# Side-chain substitutions in a minibinder against thiamine diphosphokinase

Target, thiamine diphosphokinase (possibly a single domain of it): MKVILFAGAEIKEYDFCKKYIENTDIIVCCDGGIGHTRALALTPDYILGDFDSCKKEDLQYYKNLNIPIKTVPTHKDETDMELGLDFAIELGANDIVIFGGIGSRFDHTLANAHLLLRVLKKRVRARLVDEKNCVELIDSSIVIEGEKGDLVSTIPLSMEVTGITLEGFAYPLTNHTLTIDDDIVAVSNVMLQKQCKISIKTGYLFVIQSKD

Starting binder, 63 residues: SRKERFLDALQQIKNTLMQGAMDLVDLKAEMTSEGDMRAAQQLRDLAIEAIGFVQELMQRVAQ

Modelled complex:
Amino acid sequence: MKVILFAGAEIKEYDFCKKYIENTDIIVCCDGGIGHTRALALTPDYILGDFDSCKKEDLQYYKNLNIPIKTVPTHKDETDMELGLDFAIELGANDIVIFGGIGSRFDHTLANAHLLLRVLKKRVRARLVDEKNCVELIDSSIVIEGEKGDLVSTIPLSMEVTGITLEGFAYPLTNHTLTIDDDIVAVSNVMLQKQCKISIKTGYLFVIQSKD
Amino acid sequence: SRKERFLDALQQIKNTLMQGAMDLVDLKAEMTSEGDMRAAQQLRDLAIEAIGFVQELMQRVAQ
Repeated sequence: MKVILFAGAEIKEYDFCKKYIENTDIIVCCDGGIGHTRALALTPDYILGDFDSCKKEDLQYYKNLNIPIKTVPTHKDETDMELGLDFAIELGANDIVIFGGIGSRFDHTLANAHLLLRVLKKRVRARLVDEKNCVELIDSSIVIEGEKGDLVSTIPLSMEVTGITLEGFAYPLTNHTLTIDDDIVAVSNVMLQKQCKISIKTGYLFVIQSKD
Repeated sequence: SRKERFLDALQQIKNTLMQGAMDLVDLKAEMTSEGDMRAAQQLRDLAIEAIGFVQELMQRVAQ
């Protein structure tokens, strides 16, 4: 089952969200994420958070629809995305798409990207998405979809990633080892076709599809 | 309209199913029997599947 998770970081334009959302998806909002579902004319299935930073009219709108809401304490040890991810996993999600998890606070954005490792270790697919980025973490292989000219970066999360093989890119690699402190060979690669393959033998590798 | 009333009823069914799934997640943390935990998880999975069917029906009715 696929879960769409809306966190509270700013989203300026919502059209990019629509290609990730299917009619059977479970929609979960964290805190200010309810503002995003209101803007998209979506009805979430579940809402959680402390609601300190969300608009009262948005929360009241969903309360009037009797949408299930869980209030959590403000002094929690977890980020909003972390709470939503744990909830989605407990519901039995095997695929999670996160909107509103990339924002102006780099510390929050970096922490959220690291949370992808927790989800990967539970064998659940997760993508952290904003207007210009789709971030996924892998430990084996992926086939990515896109267009010729699309930018793709492969960035180690672990100190070392071995067996990196990039197929269908302008700058191909075969069985390459990349360390976290290596030079820029891993950023801004270019898709030459609609489907490209990235595979690794060991380690954890961010695969980031980006737009300028 | 009758269409709006039907959509509202379907929304309330979906809300009830989701609330039940949430309650089972919370109760599972307190369970000690593997048989009971497995039954609770199976019932949660059925509730999630039912939510999917309700959502699909709501989509068709809204067209």

The site combines a hydrophobic patch, around target Y46, P68, F87 and L91, with loops that offer backbone hydrogen bonds at N23 to D25 and at L65 and N66. Target D45, K70 and E90 supply charges. The binder lays two helices across this surface. The first crosses the patch and forms salt bridges from binder K14 to target D45 and from binder D26 to target K70. The second runs from target E90 past I26 to N23.

All structures and binding effects here are inferred by computation, not observed.

## Q12L and Q19H

The first candidate changes two glutamines on helix 1. Binder Q12 hydrogen-bonds to target N66 and the L65 backbone, while binder Q19 only grazes target P68. Set against the starting design, the pair is predicted to bind worse and is dropped. No reliable bound structure emerges, so neither substitution can be singled out.

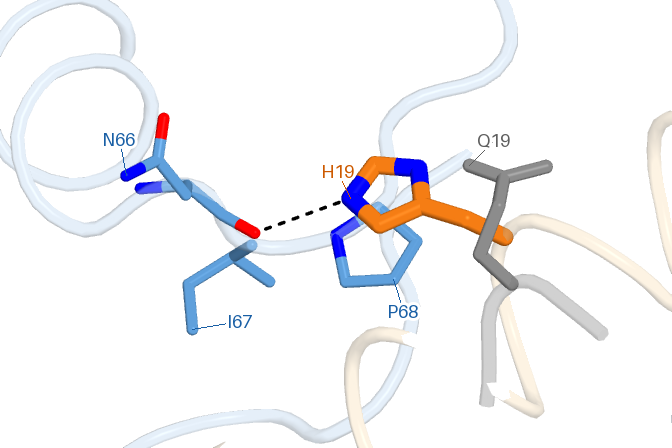
Q19H beside target N66, I67 and P68, with the old side chain gray, the new one orange and target residues blue. Each close-up shows one of several predicted models, with close polar atoms joined by dashes; only those that persist from model to model count as bonds in the text.

## Q55H

Binder Q55, on helix 2, makes only glancing contact with target N23. Introducing Q55H raises the predicted affinity, and this candidate becomes the running best.

The histidine hydrogen-bonds to target D45 and to the backbone of N23 and D25, and binder E56 now rests against target T24. The gain probably comes from fastening this end of the helix to two target loops at once.

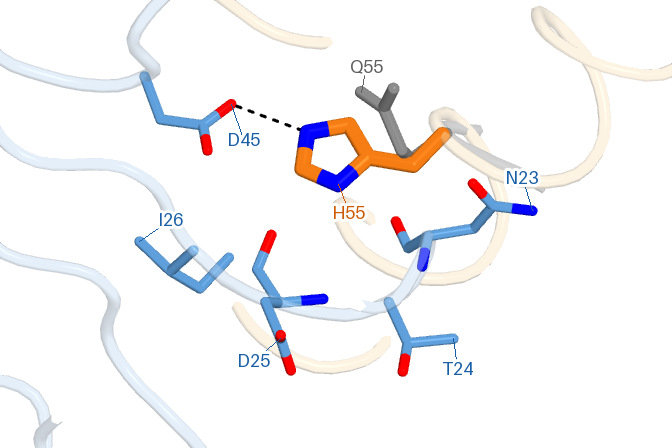
Q55H with target N23 to I26 and D45.

## M22N

Binder M22, on helix 1, lies against the rings of target Y46 and F87. M22N comes out as a large predicted regression from the running best. The complex cannot be modelled with confidence, but a short, polar amide is presumably a poor replacement for a flexible, nonpolar chain on aromatic surface.

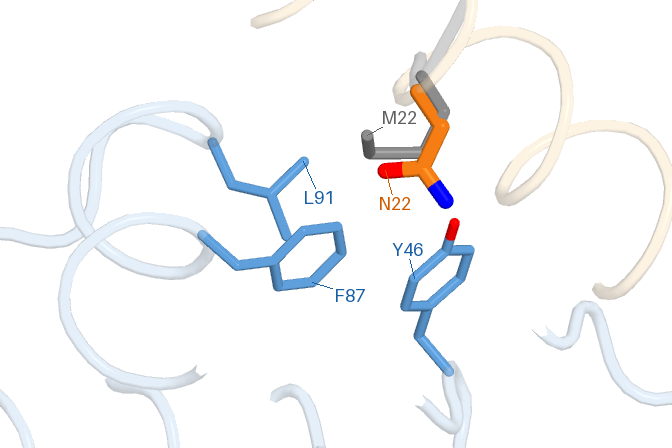
M22N, laid onto the earlier design's pose, with target Y46, F87 and L91.

## M22Y and D45Y

Here tyrosines replace both binder M22, the partner of target Y46 and F87, and the binder's own D45, a helix 2 residue that brushes target L91. Predicted affinity falls sharply, and the Q55H design remains the running best. There is no trustworthy pose to inspect. A rigid ring may not fit where methionine does, though either tyrosine could be responsible.

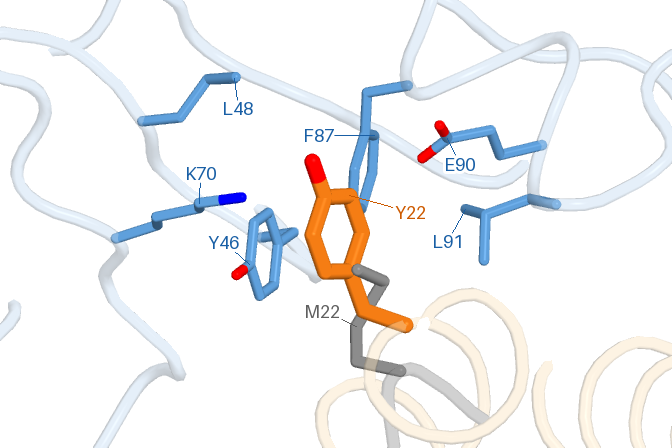
M22Y, laid onto the earlier design's pose, with target Y46, L48, K70, F87, E90 and L91.

## Q41M and H55K

On helix 2, binder Q41 has no stable contact with the target, whereas H55 links the target's N23 loop to its D45. When Q41M and H55K go in together, modelled binding improves greatly, and both are carried forward.

Binder K55 forms a salt bridge with target D45, hydrogen-bonds to the D25 backbone and lies along N23 and T24, while its own backbone bonds to N23. Elsewhere, binder Q12 regains its bond to the target L65 backbone, binder K14 loses packing against target D45, and binder Q59 loses a bond to target N23. M41 makes no lasting contact, so the lysine's reach and charge are the likelier cause, although this pair alone cannot show it.

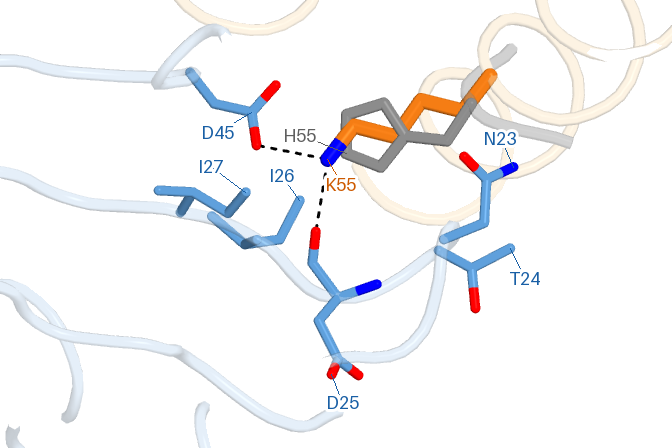
H55K with target N23 to I27 and D45.

## M18V

Binder M18 extends from helix 1 across target D45, Y46, P68 and L91. Compared with the running best, the M18V variant is predicted to bind worse.

Valine keeps the first three contacts but no longer reaches L91. Binder R44 also loses a bond to the target L91 backbone, and binder I48 comes away from target I26. The β-branched side chain seems to give up methionine's reach with nothing in return, and it is also less at home in a helix.

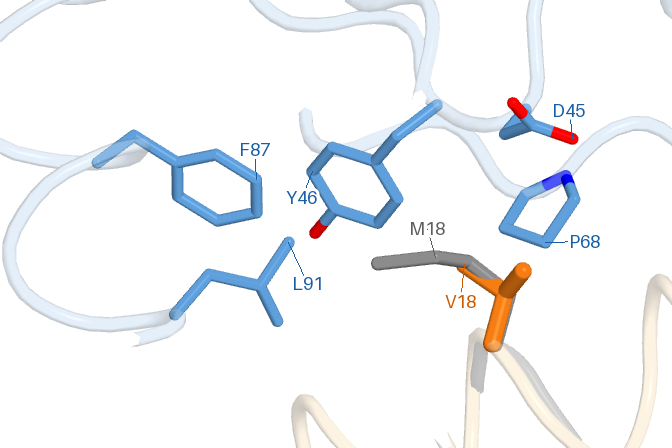
M18V among target D45, Y46, P68, F87 and L91.

## M18A

The same binder methionine, spanning target D45, Y46, P68 and L91, is now cut back to a methyl group. Against the running best, M18A is computed to bind better, and it is kept.

Binder A18 touches only target Y46, but its backbone now hydrogen-bonds to that residue. Binder M22 gains contact with target K70, while binder N15 loses target I67. Alanine plausibly lets the helix settle against Y46 in a way that neither methionine nor valine allows.

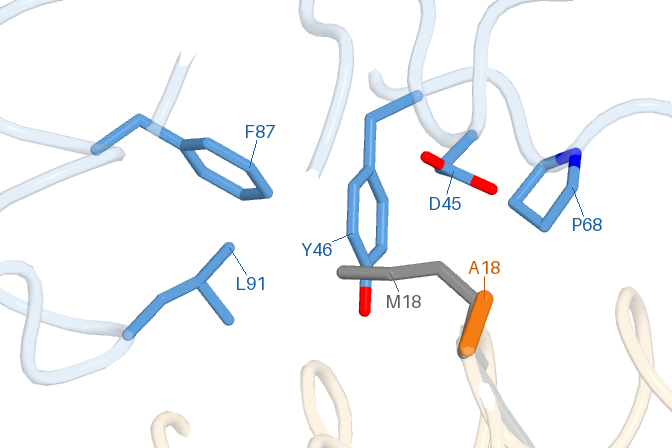
M18A among target D45, Y46, P68, F87 and L91.

## E56Q

Binder E56, on helix 2, leans on target T24. Introducing E56Q leaves predicted affinity about where it was, so the running best keeps its glutamate. Glutamine makes the same contact, which suggests that the negative charge matters little here.

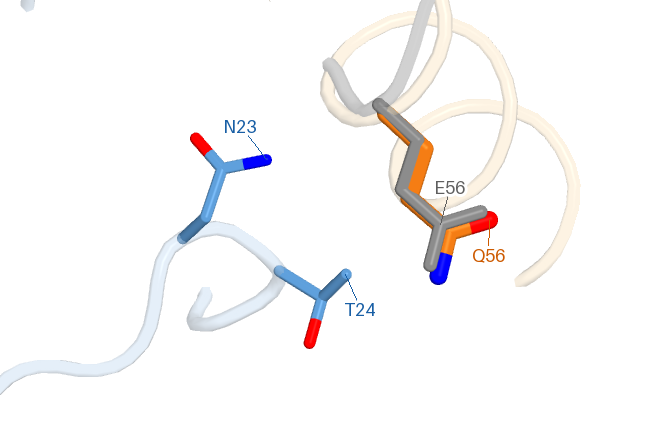
E56Q beside target N23 and T24.

## Q12A

This candidate removes the amide through which binder Q12 bonds to target N66 and the L65 backbone. The prediction is essentially no change from the running best, and Q12 stays.

Alanine has no persistent contact with the target. The lost hydrogen bonds may be worth little because water can satisfy the same groups. Their loss alone is therefore unlikely to explain the result for Q12L with Q19H.

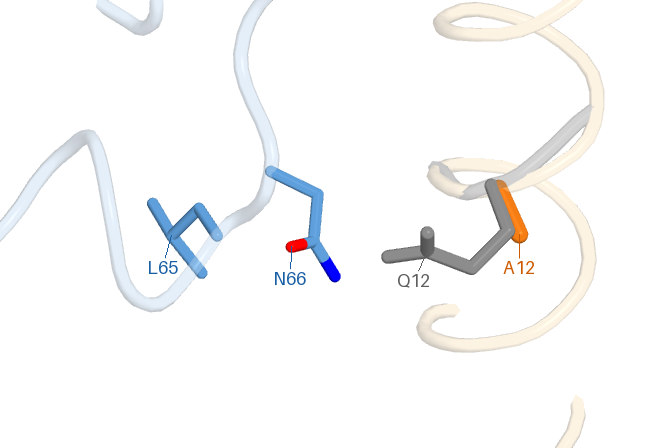
Q12A beside target L65 and N66.

## Q19M

Binder Q19 sits just within reach of target P68. With Q19M, computed affinity holds steady, and the substitution is not retained. Methionine does settle against the proline ring, but this contact is apparently too peripheral to make a difference.

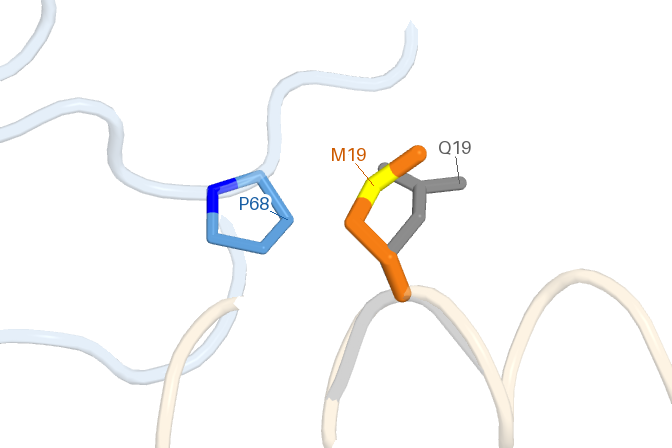
Q19M beside target P68.

## K55H

Binder K55 holds target N23, T24 and D25 and pairs with target D45. If histidine is put back, binding is expected to weaken, so the lysine stays.

Histidine still hydrogen-bonds to target D45 and the N23 and D25 backbone, but the salt bridge is gone. New contacts from binder K14, I48 and Q59, to target D45, L91 and N23 respectively, do not make up for it. Because M41 is present in both designs, this comparison isolates an advantage for lysine, probably its full positive charge.

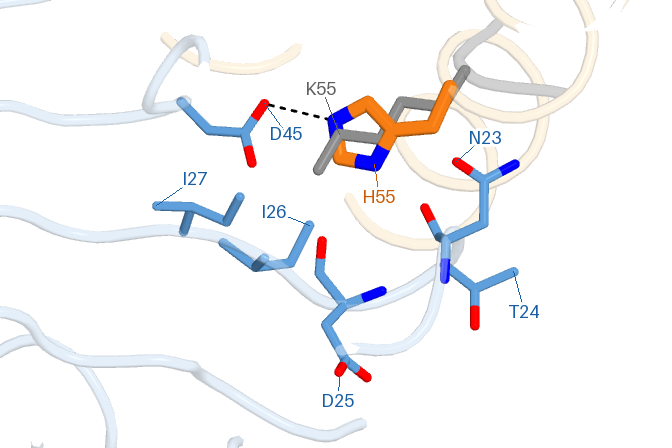
K55H with target N23 to I27 and D45.

## A18L

Binder A18 sits against target Y46 and bonds to it through the backbone. Judged against the running best, the A18L variant has weaker predicted binding.

Leucine covers target D45, Y46, P68 and L91, as methionine did, and binder I48 picks up target L91. However, the backbone bond disappears, as does the contact between binder M22 and target K70. A close approach of the helix seems to be worth more here than extra hydrophobic bulk.

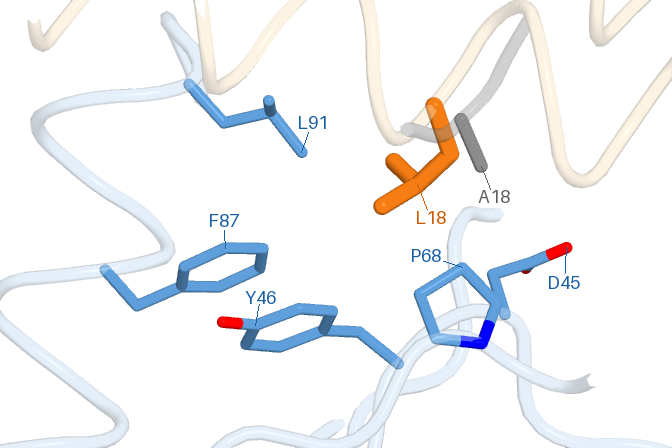
A18L among target D45, Y46, P68, F87 and L91.

## M37Q and E56A

Both positions are on helix 2, where binder M37 has no regular partner on the target and E56 touches target T24. The pair registers no real predicted change from the running best and is set aside.

Binder Q37 stays out of the interface, A56 only skims target N23, and binder Q59 gains a hydrogen bond to that asparagine. Unless opposing effects cancel, neither original side chain contributes much.

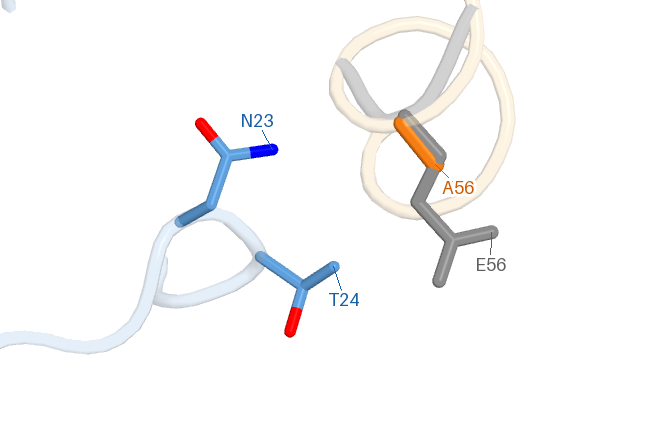
E56A beside target N23 and T24.

## K55Q

Binder K55, with its salt bridge to target D45 and its hold on the N23 loop, reverts to the starting glutamine. Predicted affinity falls steeply.

Glutamine merely rests on target N23, with neither the salt bridge nor the hydrogen bonds. Contacts gained between binder N15 and target I67, and between binder Q59 and target N23, do not compensate. The order of lysine, then histidine, then glutamine suggests that both the loop hydrogen bonds and the charge pairing count.

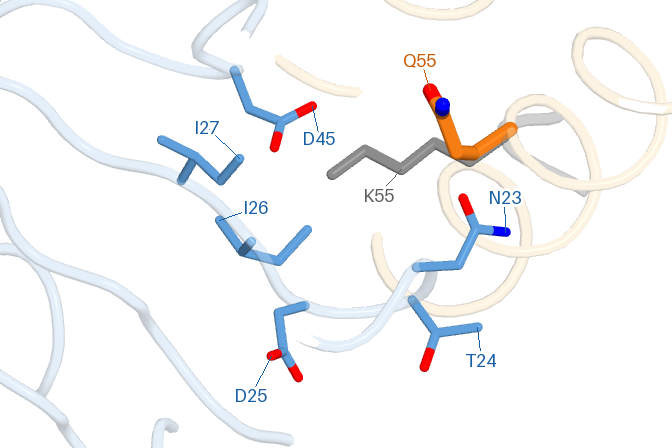
K55Q with target N23 to I27 and D45.

## F6M

Binder F6 lies early in helix 1 and does not consistently touch the target. If F6M is introduced, binding is expected to stay about the same, and the running best is unchanged. Methionine likewise finds no partner, as fits a position outside the interface.

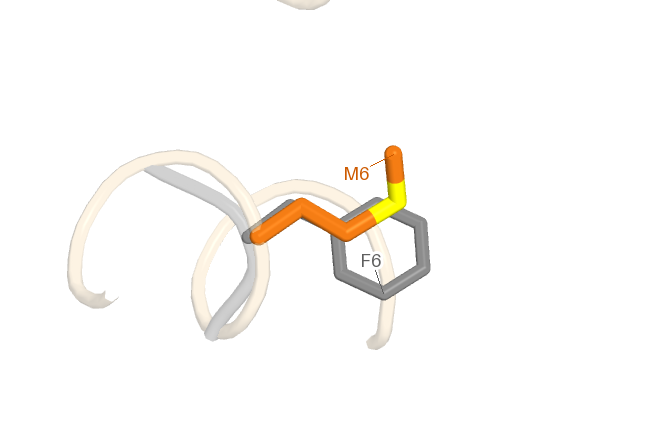
F6M, with no target residue close enough to be drawn.

## V25R

Binder V25, on helix 1, rests against target E90. Weighed against the running best, the V25R variant is predicted to bind less well.

Arginine lies along target F87 and E90, and binder I48 gains contact with target L91. Yet no salt bridge forms with E90, and the new positive charge comes close to target K70. Repulsion from that lysine is the likely cost.

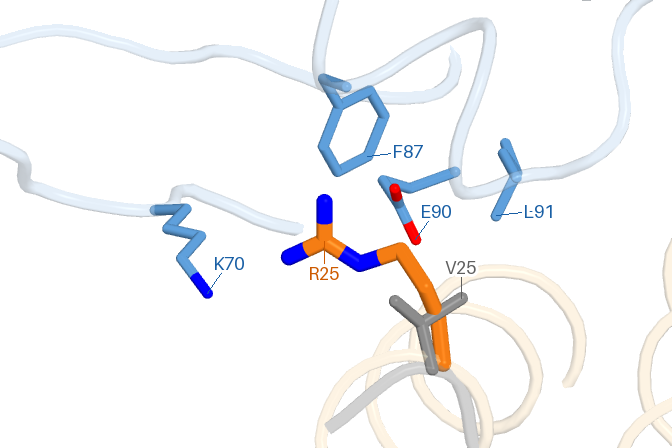
V25R with target K70, F87, E90 and L91.

## R44D

Binder R44 reaches from helix 2 to hydrogen-bond with the backbone of target E90 and L91, and it also lies against L91. Relative to the running best, R44D is computed to bind worse, so arginine stays.

Aspartate makes only marginal contact with target E90. Binder K28 picks up a bond to the E90 backbone, and binder Q19 and M22 gain contact with target P68, but this is not enough. Arginine probably suits the carbonyls exposed at the end of this target helix, to which a short carboxylate cannot donate hydrogen bonds.

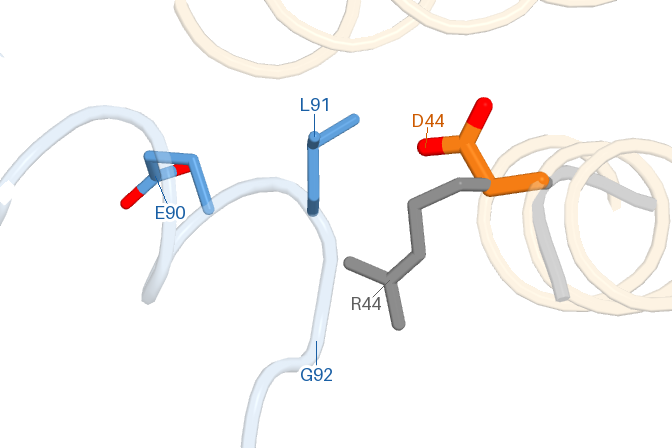
R44D beside target E90, L91 and G92.

## The final design: M18A, Q41M and Q55K

The best design overall: SRKERFLDALQQIKNTLAQGAMDLVDLKAEMTSEGDMRAAMQLRDLAIEAIGFVKELMQRVAQ

It carries M18A, Q41M and Q55K relative to the start. It is predicted to bind far better than the starting design, and its interface is modelled with confidence.

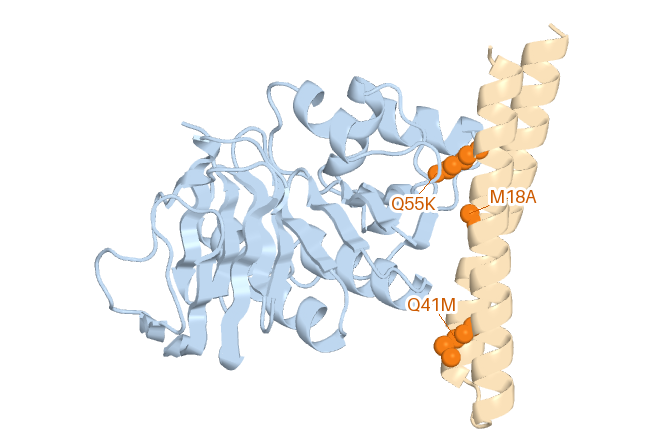
The whole final complex, with the target pale blue, the binder pale orange and the side chains changed by M18A, Q41M and Q55K as orange spheres.

## What this target wants from a binder

On helix 2, the predictions favor two long, positively charged hydrogen-bond donors: lysine at binder position 55, joining target D45 to the N23 to D25 loop, and arginine at 44, against the backbone of target E90 and L91. On helix 1 they favor alanine at 18, close against target Y46, and methionine at 22, over target Y46 and F87. The salt bridges from binder K14 and D26 and the packing of binder I48 and I51 on target I26 are present in the final model, but no substitution tests them.

The predictions argue against larger or branched side chains at binder position 18, a short polar one at 22, a positive charge at 25 near target K70, a short acid at 44, and loss of the charge at 55. Binder positions 6, 12, 19, 37 and 56 each tolerate at least one substitution with little predicted effect, although Q12L with Q19H is disfavored.